# Editing an antibody Fv against a RelE/ParE family toxin

A phenylalanine sits on a helix among glutamines and aspartates, an aromatic ring in a largely polar site. It belongs to the target, a type II toxin-antitoxin system RelE/ParE family toxin from Aliihoeflea.

Target sequence: MELDIFVAPAARDDLDNAARYLAQRNPQAAISLFQQFDHLVDLIRARPFMGPAVASIKFIDMRKATMPPYVVYYRVTESAIEIARILHHARESERQKL

Starting antibody Fv: VH: QVQLVQSGAEVKKTGSSVKVSCKASGYNTDHFNMHWVRQAPGQALEWMGHFRSSNDKTKYNDKFKGRVTLTVDRSMSTAYMELSSLRSEDTAMYYCKTALIYGSYWGQGTMVTVSS VL: DIVMTQSPDSLAVSLGERATINCKSSQSLLNRKYIRIDPTWYQQKPGQPPKLLIYWNSRRASGVPDRFSGSGSGTDFTLTISSLQAEDVAVYYCQNDLNFILTFGQGTKVEIK

Backbone model:
Amino acid sequence: MELDIFVAPAARDDLDNAARYLAQRNPQAAISLFQQFDHLVDLIRARPFMGPAVASIKFIDMRKATMPPYVVYYRVTESAIEIARILHHARESERQKL
Amino acid sequence: QVQLVQSGAEVKKTGSSVKVSCKASGYNTDHFNMHWVRQAPGQALEWMGHFRSSNDKTKYNDKFKGRVTLTVDRSMSTAYMELSSLRSEDTAMYYCKTALIYGSYWGQGTMVTVSS
Amino acid sequence: DIVMTQSPDSLAVSLGERATINCKSSQSLLNRKYIRIDPTWYQQKPGQPPKLLIYWNSRRASGVPDRFSGSGSGTDFTLTISSLQAEDVAVYYCQNDLNFILTFGQGTKVEIK
Repeated sequence: MELDIFVAPAARDDLDNAARYLAQRNPQAAISLFQQFDHLVDLIRARPFMGPAVASIKFIDMRKATMPPYVVYYRVTESAIEIARILHHARESERQKL
Repeated sequence: QVQLVQSGAEVKKTGSSVKVSCKASGYNTDHFNMHWVRQAPGQALEWMGHFRSSNDKTKYNDKFKGRVTLTVDRSMSTAYMELSSLRSEDTAMYYCKTALIYGSYWGQGTMVTVSS
Repeated sequence: DIVMTQSPDSLAVSLGERATINCKSSQSLLNRKYIRIDPTWYQQKPGQPPKLLIYWNSRRASGVPDRFSGSGSGTDFTLTISSLQAEDVAVYYCQNDLNFILTFGQGTKVEIK
């Protein structure tokens, strides 16, 4: 059974911000970002535990998956897959706010 | 830009089948997820089913299960919807649409008219 | 299975006045955590495919005027047109996407009074 996907408000902002940044330089790059995100979400639905766990006692249920140049942070609950953040790999410090 | 171009209008007799095509451009066929939605004249939008490229699986609205077949030809960047055992109540505009979370792109529609 | 129910079925509003369209889901996001009701809103004019207005309940799609806004939570959602323009005459649909299954409201026809 495939779990439902919930994109948290912070991750929605992360994605919108990334798309706006890319669109300023190349509108097609923003469309590609959304396709990459849709694809990654579909893979996670099929294999919820595909991403390695984040090594932290603070975020025991947190996993990550790459969507270069971004890292998608998500967790698997009993009922859903929650996309928590979408951060550029150079901005690893933002993940502490998860 | 993402563009979905559908095949032309069809006039069919009851009991026959129709196959509508939806050719995509600006949309990566390795991530080819497509919904099909129909709308009878003056009526609401009705979801028929979807195809997911990650596992080549389909899911159908139970109303149409057994009569609808969704397929994809990745080499042609084209999705297909086939509806069998046509009835007059299948007269509708048939749309393909992308499954993008951000930005919803629809084909122009294919009118299918079913008469006895 | 989520049912999306719109009200009213039709609405007549004077130019420049506020139009309000309601959409109610059969299940609450707050009552079932794995069920997320963040509806999409579409505008459809005669002879055209639906056009995306609002995604994720409240986010305007590119090129959509700021007179369109989406709000609500739980089971009750609203599309608001703050100042109706002549070009806003259309049928409006709410839609939910749960597990890649689309459910549409029955539509609300907006006309000029």

All structures and binding outcomes here are computational predictions, not experimental measurements. Binder residues carry H: or L: for the heavy or light chain, each numbered sequentially, while target residues have no prefix. Each mutant is made from the parent, the best design so far.

## L:D38Y

L:Asp38 in CDR-L1 lies against Arg12 and forms a salt bridge with it. What happens with tyrosine there?

The mutant ranks about the same, so the parent stays. Tyrosine still rests against Arg12, and that packing, or new heavy-chain contacts elsewhere, may offset the lost charge pair.

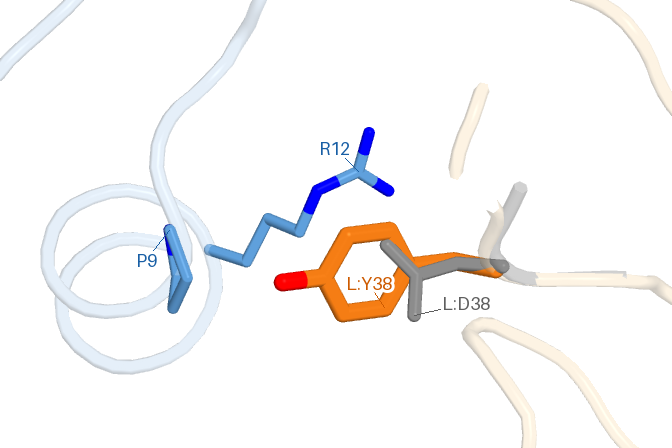
L:D38Y near Pro9 and Arg12, with the old binder overlaid on the new pose, the old side chain gray, the new orange and target residues blue. Only one of the repeated predictions is pictured each time, with dashes for its possible hydrogen bonds; some don't hold up in repeat predictions, and the text doesn't count them.

## H:H31Y

H:His31 in CDR-H1 touches and hydrogen-bonds to His39. How does tyrosine compare?

It is predicted to bind better, and this mutant becomes the parent. H:Tyr31 gives up that hydrogen bond but spreads across Gln35, Gln36 and His39, adding a backbone hydrogen bond to Gln35. The larger ring probably helps by covering more of the helix.

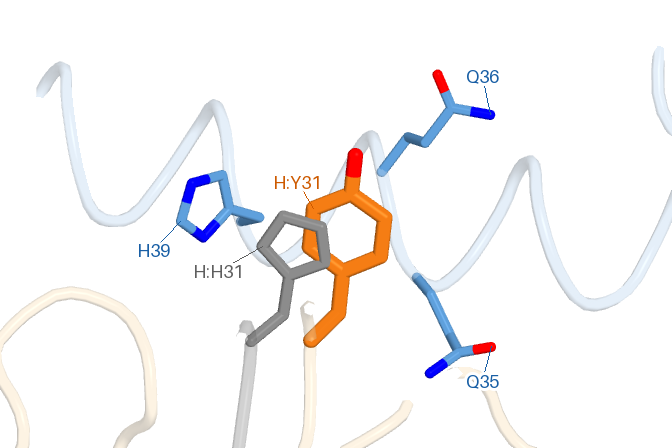
H:H31Y beside Gln35, Gln36 and His39.

## H:Y102R + L:F100V

H:Tyr102 in CDR-H3 contacts Leu15, Phe34 and Phe37, while L:Phe100 in CDR-L3 leans on Arg45. What follows from trading these rings for arginine and valine?

The mutant ranks better, and both edits carry forward. H:Arg102 keeps the Phe34 contact, and L:Val100 only grazes Asp42 and Arg45. Elsewhere, H:Ser53 bonds to His39 and L:Trp56 reaches Leu15. Arginine may suit the nearby acidic Asp16, but the contacts do not clearly explain the gain, and neither edit can be credited alone.

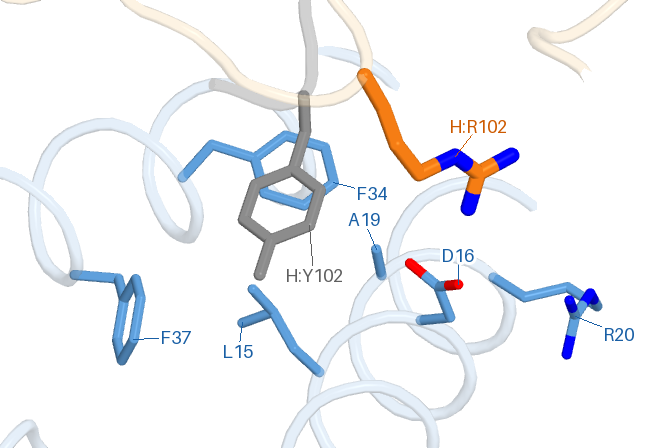
H:Y102R among Leu15, Asp16, Phe34 and Phe37.

## H:Y27E + L:R59K

H:Tyr27 in CDR-H1 rests on Gln35. L:Arg59 in CDR-L2 lies along Arg12, hydrogen-bonds to its backbone and forms salt bridges with Asp13 and Asp16. How do glutamate and lysine fare in their places?

This is a far poorer predicted binder, and it is dropped. No reliable pose emerges, so there are no contacts to read. Glutamate removes a broad ring, and lysine keeps the charge without arginine's forked hydrogen-bonding group; either could be responsible.

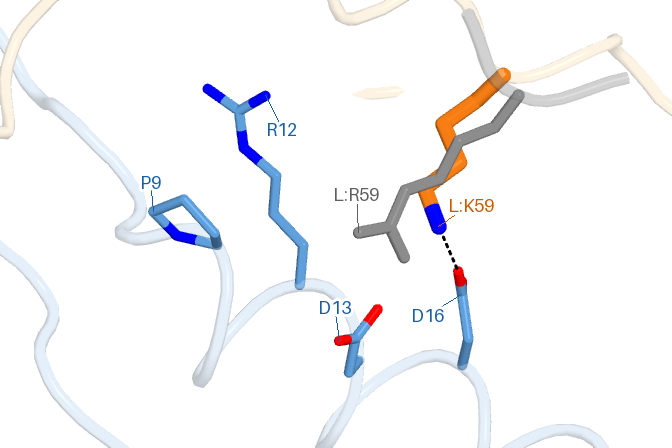
L:R59K with Pro9, Arg12, Asp13 and Asp16.

## L:W56Q

L:Trp56 in CDR-L2 sits against Val7, Arg12 and Leu15. What does glutamine do here?

The mutant is expected to be a far weaker binder, and tryptophan stays. The model cannot place the antibody with confidence. A smaller, polar amide probably cannot replace the indole against two hydrophobic residues and an arginine.

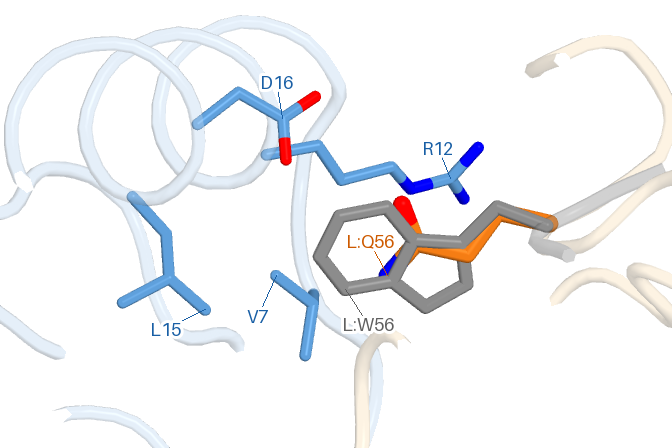
L:W56Q near Val7, Arg12, Leu15 and Asp16.

## H:Y105K + L:R59Y

H:Tyr105 in CDR-H3 touches Ile31, and L:Arg59 engages Arg12, Asp13 and Asp16. What if the first becomes lysine and the second tyrosine?

The pair ranks worse and is not kept. H:Lys105 finds no lasting contact. L:Tyr59 still meets Arg12 and hydrogen-bonds to Asp13, but the salt bridges are gone. Lost charge pairing and lost cover over Ile31 are both plausible causes.

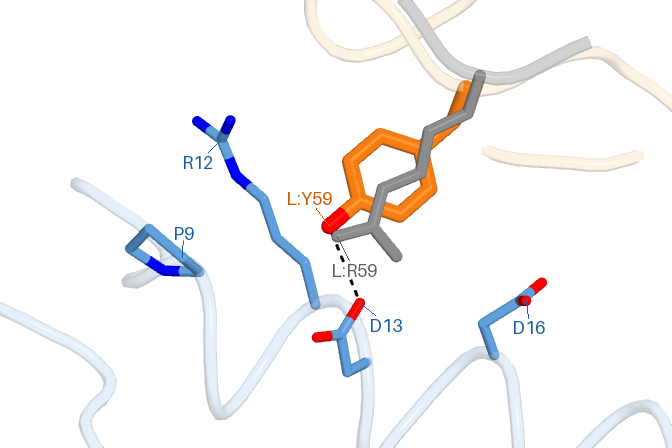
L:R59Y beside Pro9, Arg12, Asp13 and Asp16.

## H:G26N + H:L100D

H:Gly26 in CDR-H1 makes a backbone hydrogen bond to Gln28, and H:Leu100 in CDR-H3 presses against Phe34 and Gln35. What is the effect of asparagine and aspartate, respectively?

The mutant is predicted to bind worse, leaving the parent unchanged. H:Asn26 preserves the backbone bond, but H:Asp100 hardly reaches Phe34, and H:Tyr31 loses its bond to Gln35. A charge beside the aromatic ring is the likelier cause, though this pair cannot establish that.

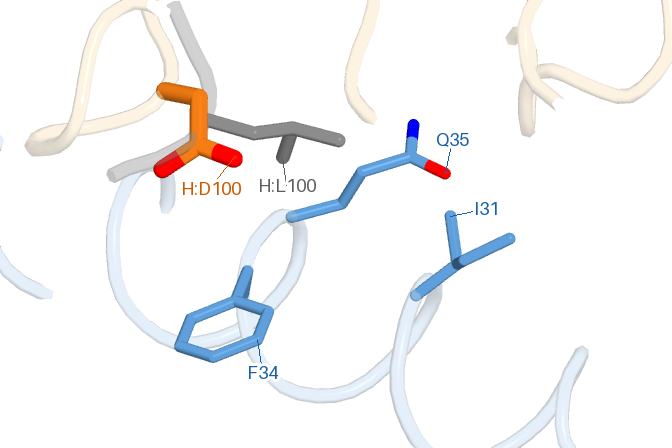
H:L100D in the double mutant, with Ile31, Phe34 and Gln35.

## L:Y55R

The framework residue L:Tyr55 touches Asp16 and hydrogen-bonds to it. How does arginine compare?

Predicted binding is essentially unchanged, and tyrosine is retained. L:Arg55 forms a salt bridge with Asp16, apparently exchanging one workable polar interaction for another.

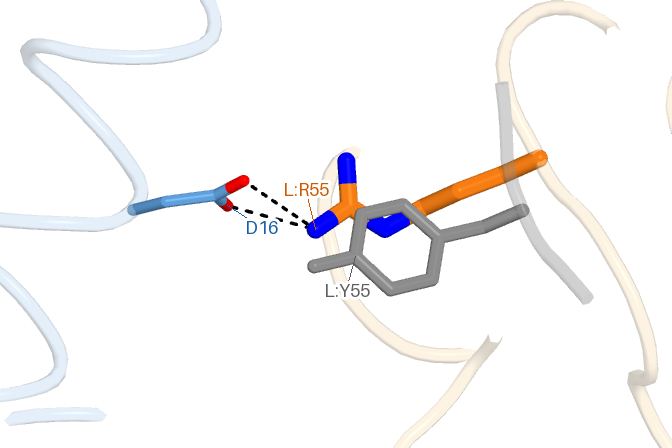
L:Y55R next to Asp16.

## H:Y27S

H:Tyr27 lays its ring against Gln35. What happens with serine instead?

The mutant ranks far worse and is discarded. Serine scarcely brushes Gln35. The backbone bonds from H:Gly26 to Gln28 and H:Asn28 to Gln35 disappear, as does the contact of H:Val2 with Ile31. Despite some new contacts elsewhere, the pattern suggests that a bulky side chain holds this part of the binder in position.

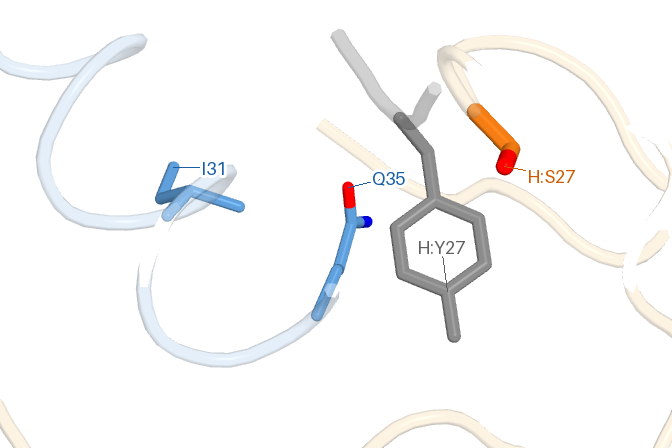
H:Y27S near Ile31 and Gln35.

## H:L100D

H:Leu100 covers Phe34 and Gln35. What does aspartate do as the only edit?

The result is a far poorer predicted binder, so leucine stays. H:Asp100 lies against Phe34 and Asp38, and H:Tyr31 again loses its bond to Gln35. Stripping water from a carboxylate beside a nonpolar ring and another acid is probably costly. This edit could account for the earlier double mutant's decline, though why that decline is smaller remains unclear.

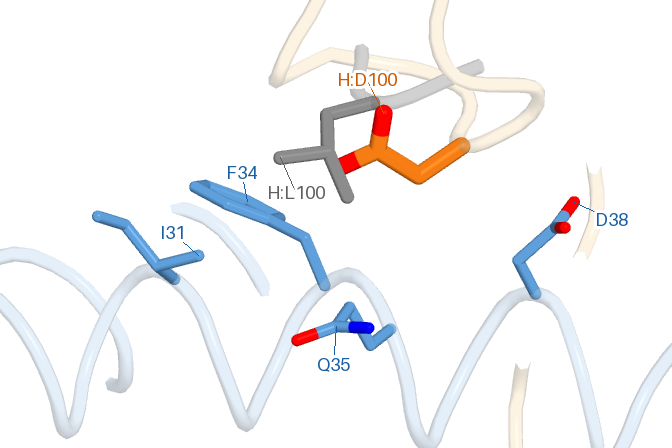
H:L100D with Ile31, Phe34, Gln35 and Asp38.

## H:G103F

H:Gly103 in CDR-H3 has no consistent contact with the target. What comes of putting phenylalanine there?

The mutant is expected to be a far stronger binder and becomes the parent. The ring settles against Ala30, Ile31 and Phe34, while H:Ile101 gains contact with Phe34 and H:Arg102 with Asp16. Phenylalanine likely buries a hydrophobic patch that glycine leaves open, and may seat the neighboring loop residues too.

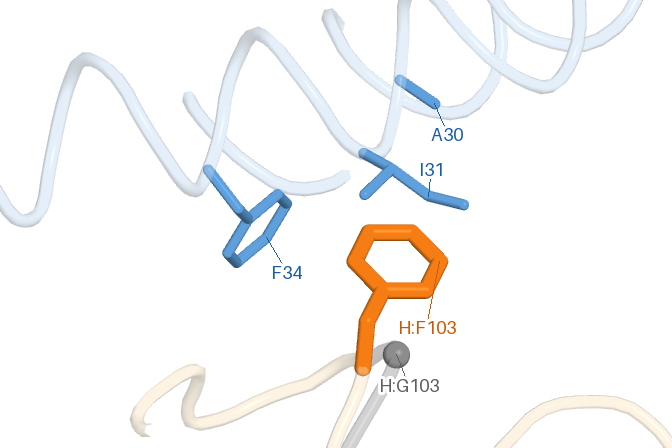
H:G103F beside Ala30, Ile31 and Phe34.

## L:L30F + L:L98T

L:Leu30 in CDR-L1 just skims Ser79, and L:Leu98 in CDR-L3 rests on Asp4. How do phenylalanine and threonine perform?

The mutant ranks level with the parent, and neither edit is kept. L:Phe30 reaches Met1, Leu3 and Ser79, while L:Thr98 maintains the Asp4 contact. Extra packing at this edge seems to add little, unless the edits offset each other.

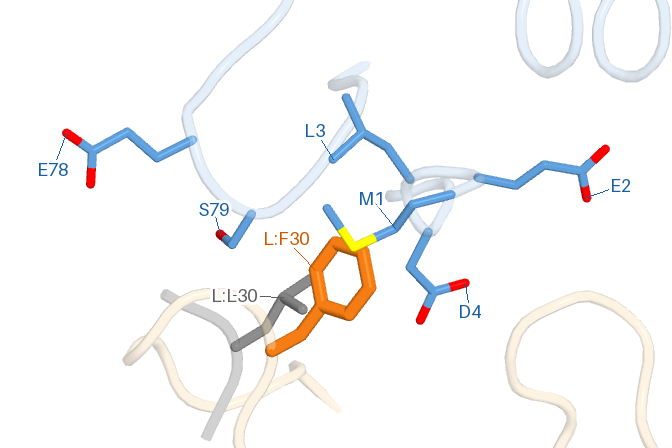
L:L30F near Met1, Leu3, Asp4 and Ser79.

## H:Y27L + H:K57R

H:Tyr27 contacts Gln35, whereas H:Lys57 in CDR-H2 has no regular partner on the target. What do leucine and arginine change?

The mutant is predicted to bind about equally well, and the parent stands. H:Leu27 still meets Gln35, and H:Arg57 remains unengaged. Set beside the serine result, this suggests that the CDR-H1 position needs nonpolar bulk more than an aromatic ring.

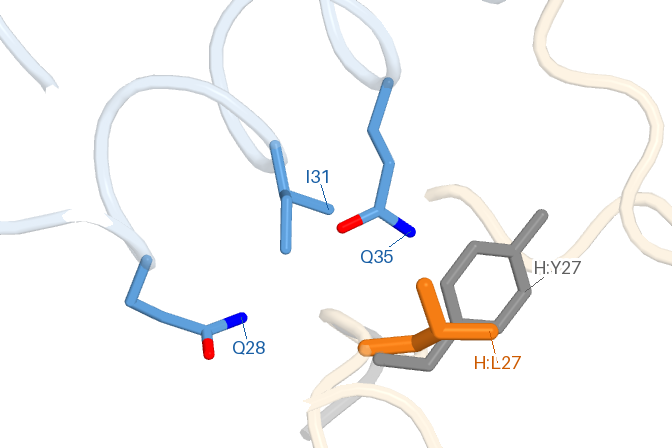
H:Y27L with Gln28, Ile31 and Gln35.

## L:K33A

L:Lys33 in CDR-L1 forms a salt bridge with Glu78. What happens when it is trimmed to alanine?

The ranking hardly moves, and the edit is not adopted. L:Ala33 loses the bridge and only grazes Ser79. A charge pair on a target loop may be too exposed to water to contribute much.

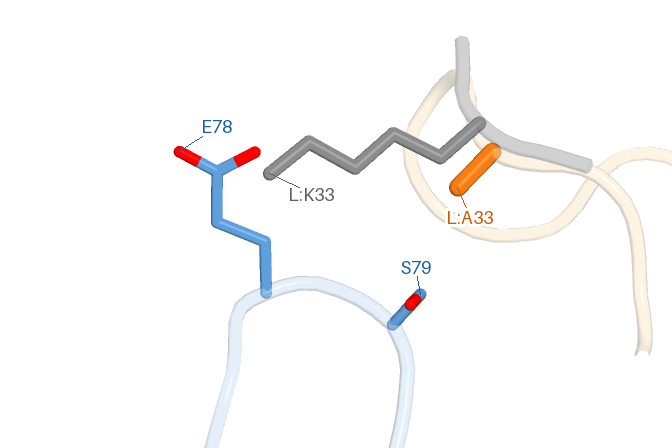
L:K33A near Glu78 and Ser79.

## L:L30S

L:Leu30 makes only glancing contact with Ser79. How does a small, polar serine fare?

Expected binding is about the same, so leucine remains. L:Ser30 has no stable target contact. With phenylalanine also tolerated, this position appears to matter little.

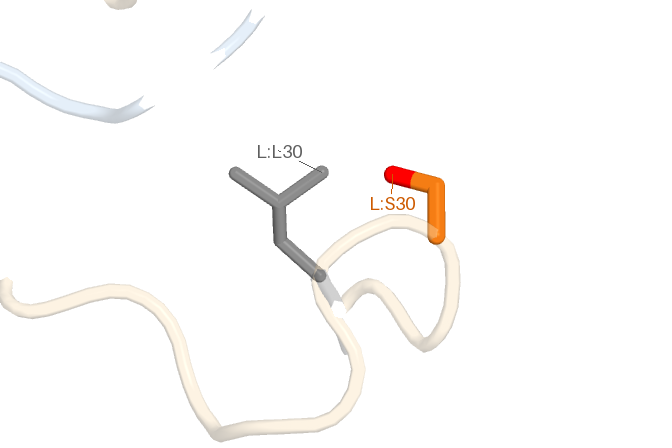
L:L30S with the old binder overlaid on the new pose and no target residue close enough to draw.

## H:H31Y + H:Y102R + H:G103F + L:F100V

The best design overall carries these edits. It ranks far better than the starting antibody, and its interface is predicted with confidence.

Final sequence: VH: QVQLVQSGAEVKKTGSSVKVSCKASGYNTDYFNMHWVRQAPGQALEWMGHFRSSNDKTKYNDKFKGRVTLTVDRSMSTAYMELSSLRSEDTAMYYCKTALIRFSYWGQGTMVTVSS VL: DIVMTQSPDSLAVSLGERATINCKSSQSLLNRKYIRIDPTWYQQKPGQPPKLLIYWNSRRASGVPDRFSGSGSGTDFTLTISSLQAEDVAVYYCQNDLNVILTFGQGTKVEIK

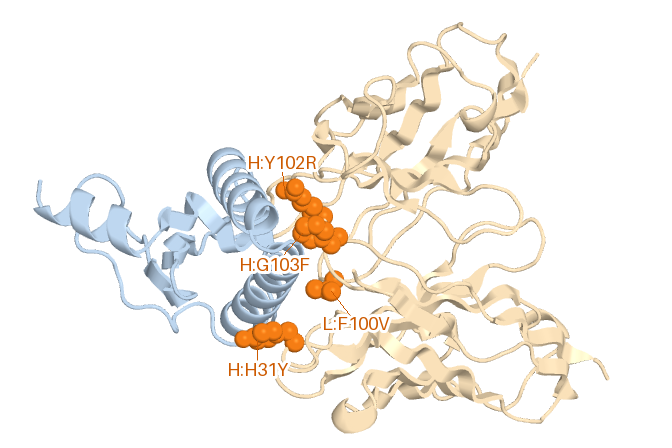
The whole final complex, with the target pale blue, the binder pale orange and side chains that differ from the start as orange spheres.

## What this target wants from a binder

The predictions favor hydrophobic cover over Ala30, Ile31 and Phe34, supplied by H:Phe103 with H:Leu100 and H:Ile101. Around Gln35, they favor a broad ring at H:31 and a bulky side chain, tyrosine or leucine, at H:27.

Around Arg12, the favored arrangement is the large aromatic L:Trp56, with positive or hydrogen-bonding partners for Asp13 and Asp16. L:Arg59 and H:Arg102 provide salt bridges there in the final model, although neither is tested alone, and L:55 accepts tyrosine or arginine. L:30, L:33 and L:38 tolerate the replacements tried.

The models argue against an acid at H:100, a small polar residue at H:27 and a polar amide in place of the ring at L:56.